User: The target is an EVE domain-containing protein: MTTIDVMTTADNSASSAAHRYWLMKSEPDECSIDDALAASGATVPWTGVRNYQARNFMRDEMRIGDGVLFYHSSCPEPGIAGIAEVASGTRTDPTQFDPQSPYVDPKSSPDKPRWLLLDVKALRKTRLLSLGELREHAELANLKVLQRGNRLSITEVDKVDWDCILNLLA
The starting nanobody, numbered sequentially rather than by an antibody scheme: QVQLQESGGGLVQPGGSLRLSCIASGRTLSDYIMGWFRQVPGKERTFVSGISDDGDETYYVNSVKGRFTISRDRAKNTVYLQMNSLKPEDTAVYYCAAGKPLMPGGYWGQGTQVTVSS

The two are predicted to dock like this:
Amino acid sequence: MTTIDVMTTADNSASSAAHRYWLMKSEPDECSIDDALAASGATVPWTGVRNYQARNFMRDEMRIGDGVLFYHSSCPEPGIAGIAEVASGTRTDPTQFDPQSPYVDPKSSPDKPRWLLLDVKALRKTRLLSLGELREHAELANLKVLQRGNRLSITEVDKVDWDCILNLLA
Amino acid sequence: QVQLQESGGGLVQPGGSLRLSCIASGRTLSDYIMGWFRQVPGKERTFVSGISDDGDETYYVNSVKGRFTISRDRAKNTVYLQMNSLKPEDTAVYYCAAGKPLMPGGYWGQGTQVTVSS
Repeated sequence: MTTIDVMTTADNSASSAAHRYWLMKSEPDECSIDDALAASGATVPWTGVRNYQARNFMRDEMRIGDGVLFYHSSCPEPGIAGIAEVASGTRTDPTQFDPQSPYVDPKSSPDKPRWLLLDVKALRKTRLLSLGELREHAELANLKVLQRGNRLSITEVDKVDWDCILNLLA
Repeated sequence: QVQLQESGGGLVQPGGSLRLSCIASGRTLSDYIMGWFRQVPGKERTFVSGISDDGDETYYVNSVKGRFTISRDRAKNTVYLQMNSLKPEDTAVYYCAAGKPLMPGGYWGQGTQVTVSS
């Protein structure tokens, strides 16, 4: 009880402080939280990111073990539908080199690929914390997904907002 | 059900201009990447132009750069391709496409014919 408390708290705090939190959008008709949980190892390759800021998050800031709010978007009931985590570092997204893909990028080259993907592991399905309900919580007013005009498929979630959301999901 | 509908194609003389439109229905596509592809009979569909999901980046195949301009109007759920200085080799069926992360096939329109007579 005595020595374990100090080391465990410091390690957990350092680990928690080192981890960051993200919200990642998926259309449930393409990949729902249920689909992600049913995938091999509950893990999906997050392909199709074509925004520099979102790509830079994946390349420079997201780390294995970071928390992820799995967000259902562009659907009748948008909102947070599950909890996931970053499960790999980045690698080349091959769809950028396929001339038949809507994701092709003629400015990209195999030597210096512009677009990356990483793996996301689904941890659990939650109750739906809908976009409407999120908007009703004044303490979440700065949550990026609620900002008018924000079109990013990956946004950072502050620890305060993460903790608030986890409490709402409890 | 997402549907993309192209319009604005037609017959035009070399050096002329056309403006293609792609109207989306069933869903707002304001946060999608959008693009134009074209297909000559007997050949594979090829990329022409694209616009990023936030609208800050546009992309063009070299053969159309400087002549074609892609743009979008989010209020109208519409993407445009302004085609200037048209050449006979621009003759094709033009397709609109849309995509988001985790959507490997994307959405595709039915196409609109552009014919540049020479």

Expert: All structures and outcomes here are computed predictions, not measurements.

User: Binder L102, in CDR3, rests against target C31 and W46 and shares a backbone hydrogen bond with T47. What is your best estimate: does L102W strengthen, weaken or preserve binding?

Expert: It weakens it greatly, by this estimate. No reliable binding pose emerges, so the new contacts are unknown. A rigid double ring may not fit the space leucine occupies. The starting design remains the template, the best so far and the basis for the next swap.

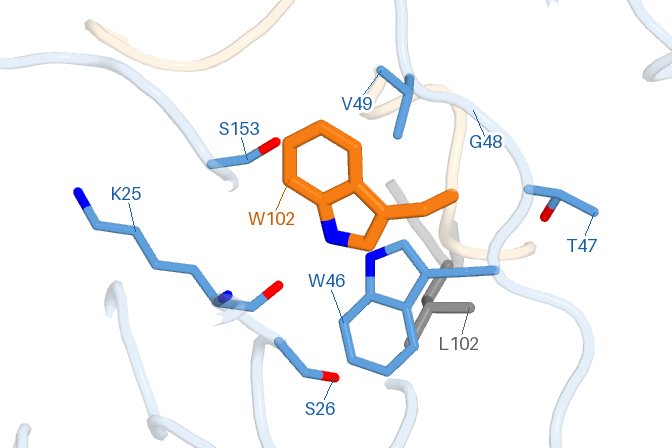
L102W laid onto the template's pose near target W46 and T47, with the old side chain gray, the new one orange and target residues blue. Here and below, any dashes link polar atoms that lie close in one sampled model; the text counts only contacts that most of the models share.

User: Can I order L102F, at the same spot beside target C31 and W46, without worrying about losing binding?

Expert: No, predicted binding drops sharply, and the nanobody again cannot be placed with confidence. Phenylalanine is hydrophobic like leucine, so its flat, stiff shape is the likelier problem.

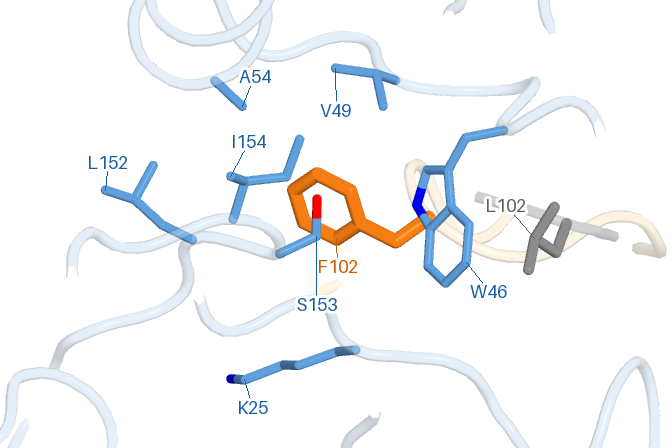
L102F laid onto the template's pose near target W46, V49 and I154.

User: Binder K100, in CDR3, forms a salt bridge with target E27 and hydrogen bonds with S73 and S74, while its backbone bonds to Y103. Does K100G compromise binding relative to the template?

Expert: Yes, severely, in the prediction. The pose is uncertain, but glycine has no side chain to reach the acid or the serines. It may also make the loop more flexible.

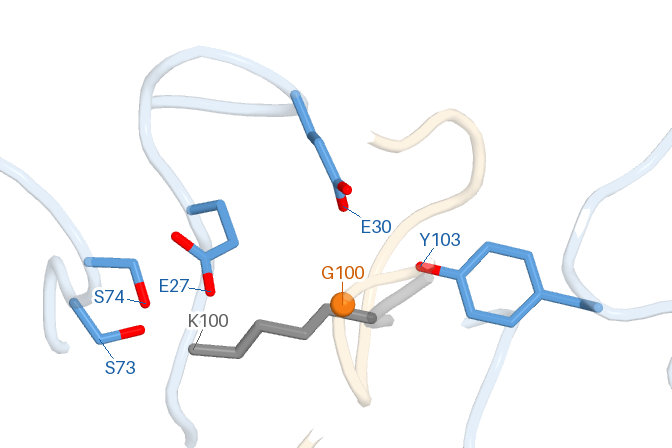
K100G with target E27, S73, S74 and Y103.

User: Binder M103, also in CDR3, lies against target E27 and E30, with a backbone hydrogen bond to Y103. Is M103S tolerated without loss of affinity?

Expert: No, much of the predicted affinity is lost, and no dependable pose remains. Serine could still offer the backbone bond, which suggests that methionine's long side chain matters, perhaps by covering the carbon stems of the glutamates.

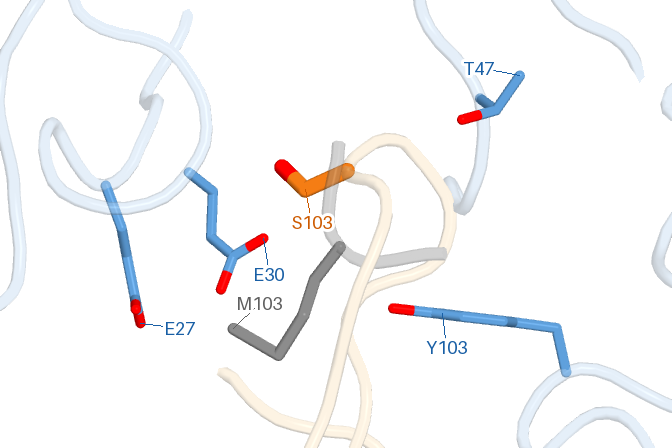
M103S laid onto the template's pose near target E27, E30 and Y103.

User: Would you estimate that K100E, replacing the lysine paired with target E27, strengthens, weakens or preserves binding?

Expert: It weakens it by a wide margin, on this estimate. The new contacts are unresolved, but reversing the charge would put an acid near target E27 and E30, probably turning attraction into repulsion.

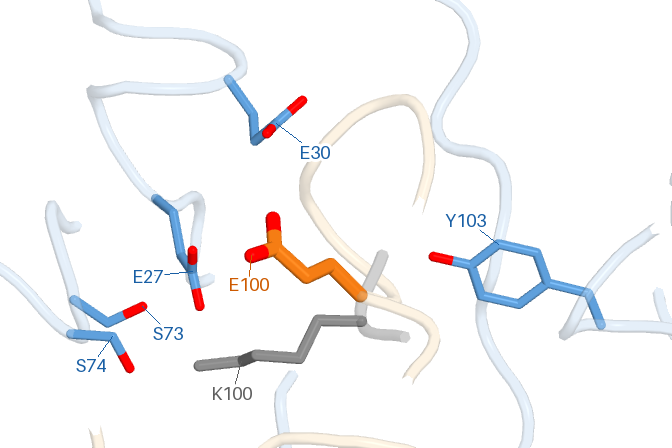
K100E laid onto the template's pose near target E27, E30 and S74.

User: Can I order K100R without risking binding, given the lysine's links to target E27, S73 and S74?

Expert: No, binding is expected to fall steeply, with no convincing pose. Positive charge alone appears insufficient. Arginine's broad, flat tip may not fit where lysine's compact amino group meets the acid and the serines together.

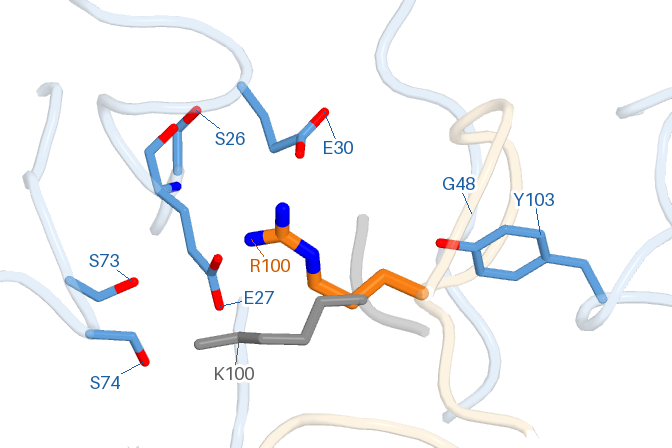
K100R laid onto the template's pose near target E27, S73 and S74.

User: Binder G99, in CDR3, only grazes target Y103. Does G99Y compromise binding?

Expert: Yes, the prediction is far worse and gives no trustworthy pose. Glycine may be valuable for taking up so little room, or for allowing a backbone bend that positions binder K100 and the loop beyond it.

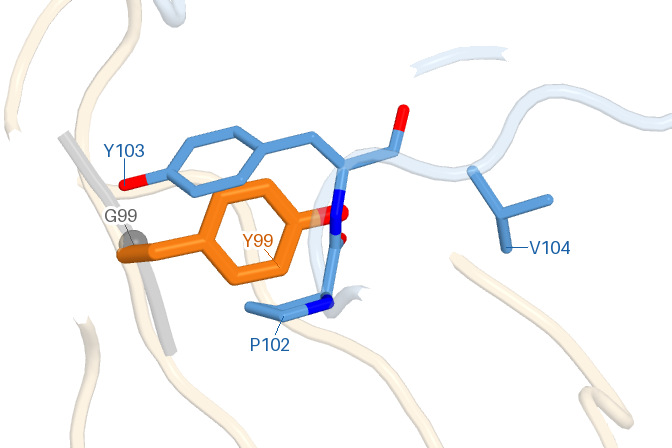
G99Y laid onto the template's pose near target P102, Y103 and V104.

User: Is K100Q tolerated without loss of affinity, at the lysine that reaches target E27 and the serines?

Expert: No, computed affinity falls a long way, and the pose is unsettled. Glutamine can form hydrogen bonds but no salt bridge. Together, the variants here suggest that the site needs both lysine's charge and its shape.

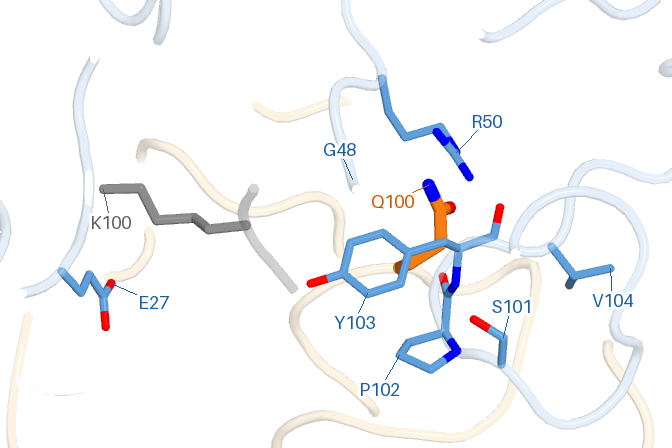
K100Q laid onto the template's pose near target E27, G48 and Y103.

User: What is your estimate for L102I, changing the leucine against target C31 and W46: stronger, weaker or preserved binding?

Expert: Much weaker, by this estimate, with no reliable placement. Isoleucine matches leucine in size but branches next to the backbone, which might crowd the loop where it bonds to target T47.

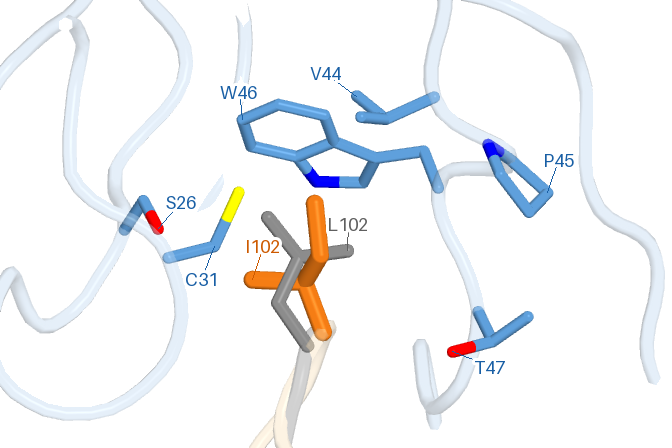
L102I with target C31, W46 and T47.

User: Binder Y59, in CDR2, leans on target K107. Can I order Y59T without worrying about losing binding?

Expert: Yes, binding is predicted to improve. T59 touches target P106 as well as K107. Elsewhere, binder D54 gains a salt bridge with target R151, and binder F37 loses contact with target S101. The smaller side chain may let this target loop settle closer, though the distant salt bridge could also contribute. The Y59T variant becomes the template.

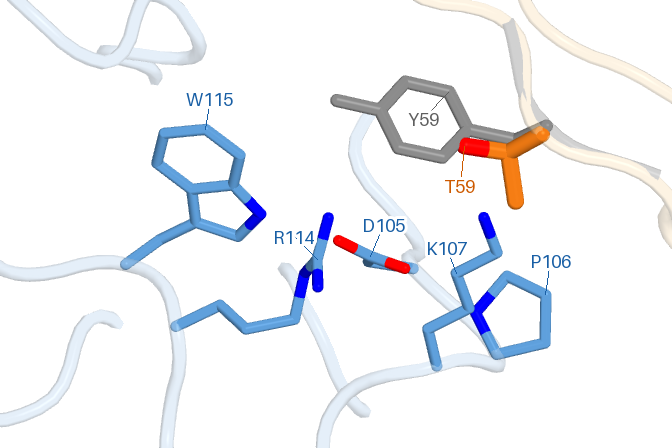
Y59T with target P106, K107 and R114.

User: Binder L102 still contacts target C31 and W46. Does L102Y compromise binding relative to the new template?

Expert: Yes, it heavily compromises modelled binding. Y102 keeps the backbone bond to target T47 and the contact with C31, but touches V44 and P45 instead of W46. The salt bridge from binder D54 to target R151 also disappears. As with the other aromatic swaps, a rigid ring seems poorly matched to this space.

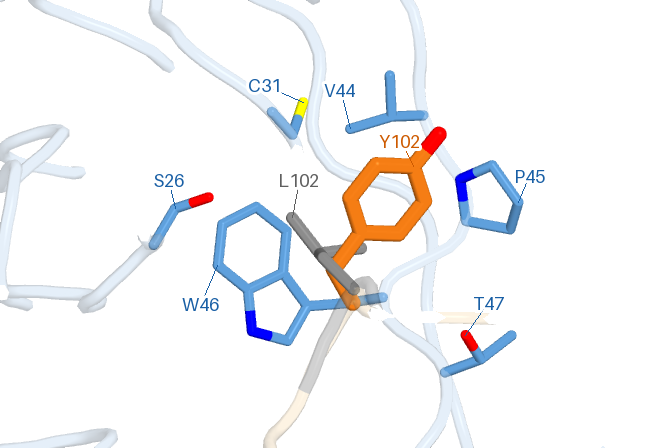
L102Y with target C31, V44, P45 and W46.

User: Is L102M, in that same space by target C31 and W46, tolerated without loss of affinity?

Expert: Yes, and predicted affinity even improves. M102 keeps those contacts and the backbone bond to target T47, and also reaches S26 and V44. An unbranched, flexible chain can probably follow contours that rings and isoleucine cannot. Binder D54 loses its salt bridge here too, so that loss alone is unlikely to explain the tyrosine result. The template is now Y59T/L102M.

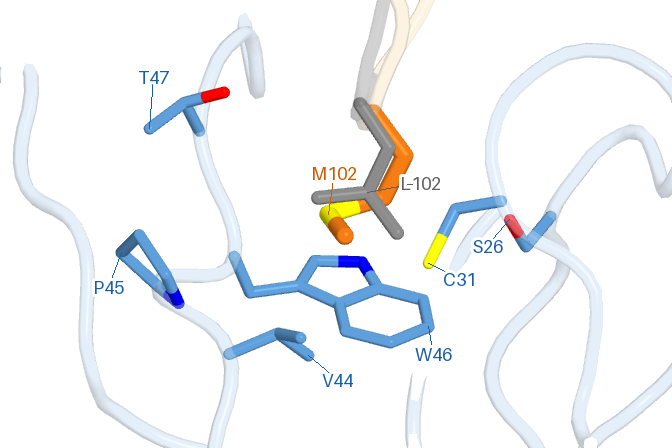
L102M with target S26, C31, V44 and W46.

User: Binder R27, in CDR1, forms salt bridges with target E27 and D29, and lies against S74, hydrogen bonding to its backbone. Do you estimate that R27T strengthens, weakens or preserves binding?

Expert: It weakens it drastically, by this estimate. T27 makes no lasting contact with the target. Short and neutral, threonine presumably can neither reach the acidic patch nor complement its charge.

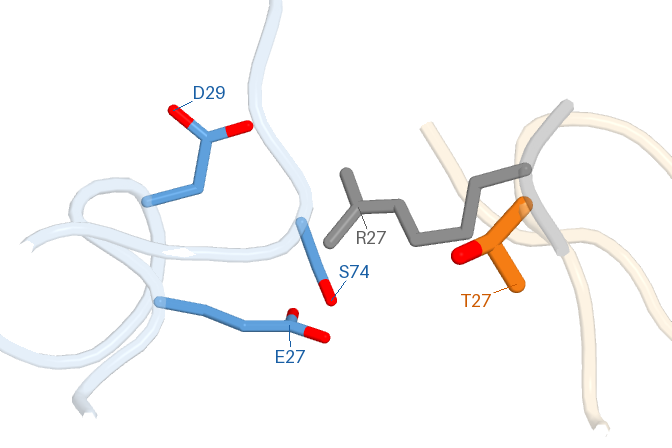
R27T with target E27, D29 and S74.

User: Binder Y107, in CDR3, hydrogen bonds to target E27 in the template. Can I order Y107A without fear of losing binding?

Expert: Yes, binding is expected to improve. A107 has no persistent target contact, and binder D31 no longer sits firmly against target R151, so the contacts do not explain the gain. Possibly removing the ring eases crowding around target E27, which binder R27, Y32 and K100 also engage. The template becomes Y59T/L102M/Y107A.

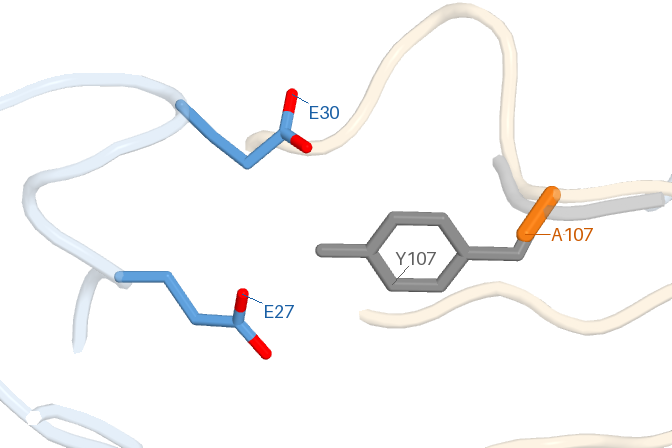
Y107A with target E27 and E30.

User: Does R27S, replacing the arginine that bridges target E27 and D29, compromise binding relative to this template?

Expert: Yes, predicted binding is far poorer, and the pose becomes uncertain. Like threonine, serine lacks arginine's length and charge, which again points to the salt bridges as important.

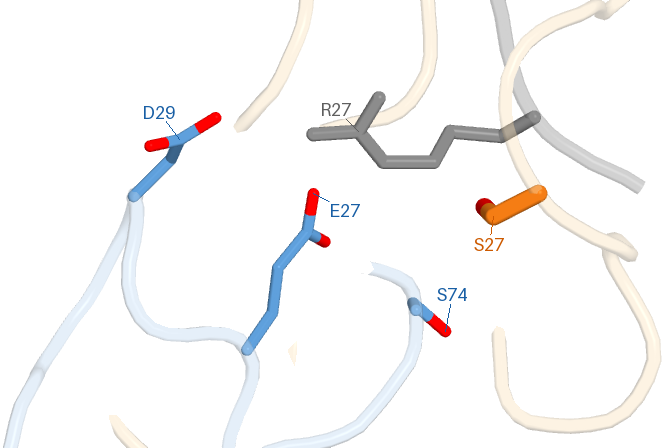
R27S with target E27, D29 and S74.

User: Binder D31, in CDR1, now only brushes target S74 and R151. Is D31F tolerated without loss of affinity?

Expert: No, computed affinity drops. F31 lies against target R151, but binder K100 loses its hydrogen bond to target S74. A ring can pair well with arginine, yet here it may disturb a more valuable polar contact nearby.

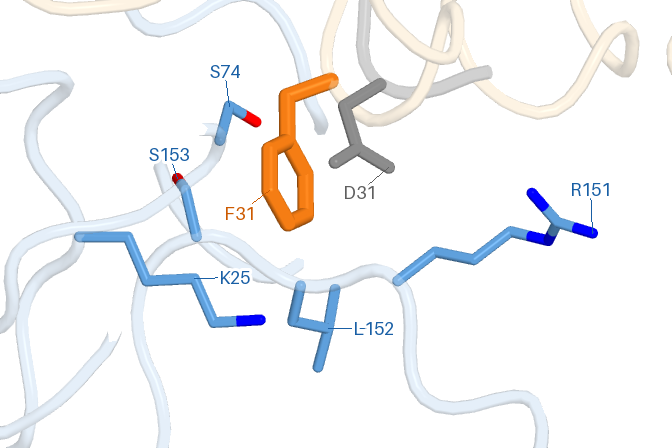
D31F with target K25, S74 and R151.

User: And your estimate for D31P, at that same light contact with target S74 and R151: does it strengthen, weaken or preserve binding?

Expert: It weakens it greatly, by this estimate. P31 holds no stable contact, and the nanobody shifts on the target. The hydrogen bonds from binder Y32 to target E27 and binder D53 to target N51 are lost, as is the salt bridge from binder E57 to target R114. Proline restricts the backbone and may reshape CDR1, with effects that spread to CDR2.

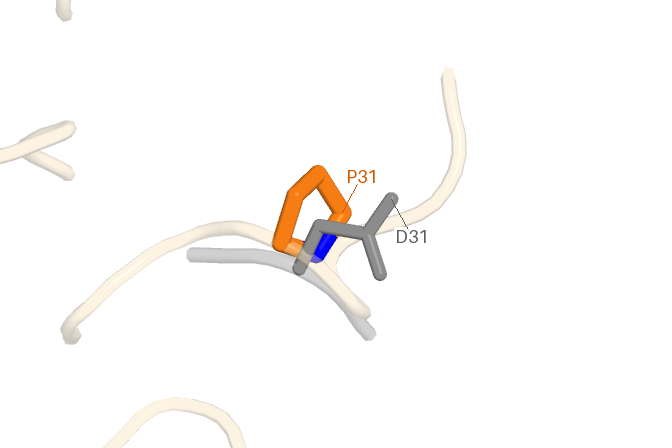
D31P with the template binder laid onto the new pose, and no target residue close enough to be drawn.

User: Which design comes out best overall?

Expert: Y59T/L102M/Y107A, which has a confidently modelled interface and is predicted to bind far better than the start: QVQLQESGGGLVQPGGSLRLSCIASGRTLSDYIMGWFRQVPGKERTFVSGISDDGDETTYVNSVKGRFTISRDRAKNTVYLQMNSLKPEDTAVYYCAAGKPMMPGGAWGQGTQVTVSS

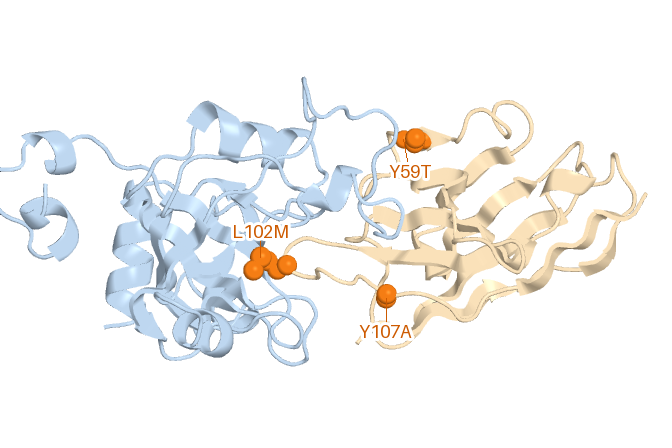
The whole final complex, with the target pale blue, the binder pale orange and the Y59T/L102M/Y107A side chains as orange spheres.

User: What does this target want from a binder?

Expert: The predictions favor well-placed positive charges at its acidic patch: arginine at binder position 27 for target E27 and D29, and specifically lysine at 100 for target E27 and S74. At binder 102 they favor flexible, hydrophobic methionine among target S26, C31, V44 and W46, with its backbone bonded to T47. They also favor keeping binder G99 and M103, with smaller residues replacing the tyrosines at 59 and 107: threonine and alanine, respectively.

Binder I33 contacts target R50 and Y103, while the nanobody's framework residues F37, F47 and W108 cover target P102, V104 and P106, though no variant tests these contacts.

The predictions argue against rings or branching next to the backbone at binder 102, short polar residues at 27 or 103, tyrosine at 99, and every replacement tried at 100. They also disfavor phenylalanine or proline at 31, where even a residue making little contact seems able to upset bonds elsewhere in the interface.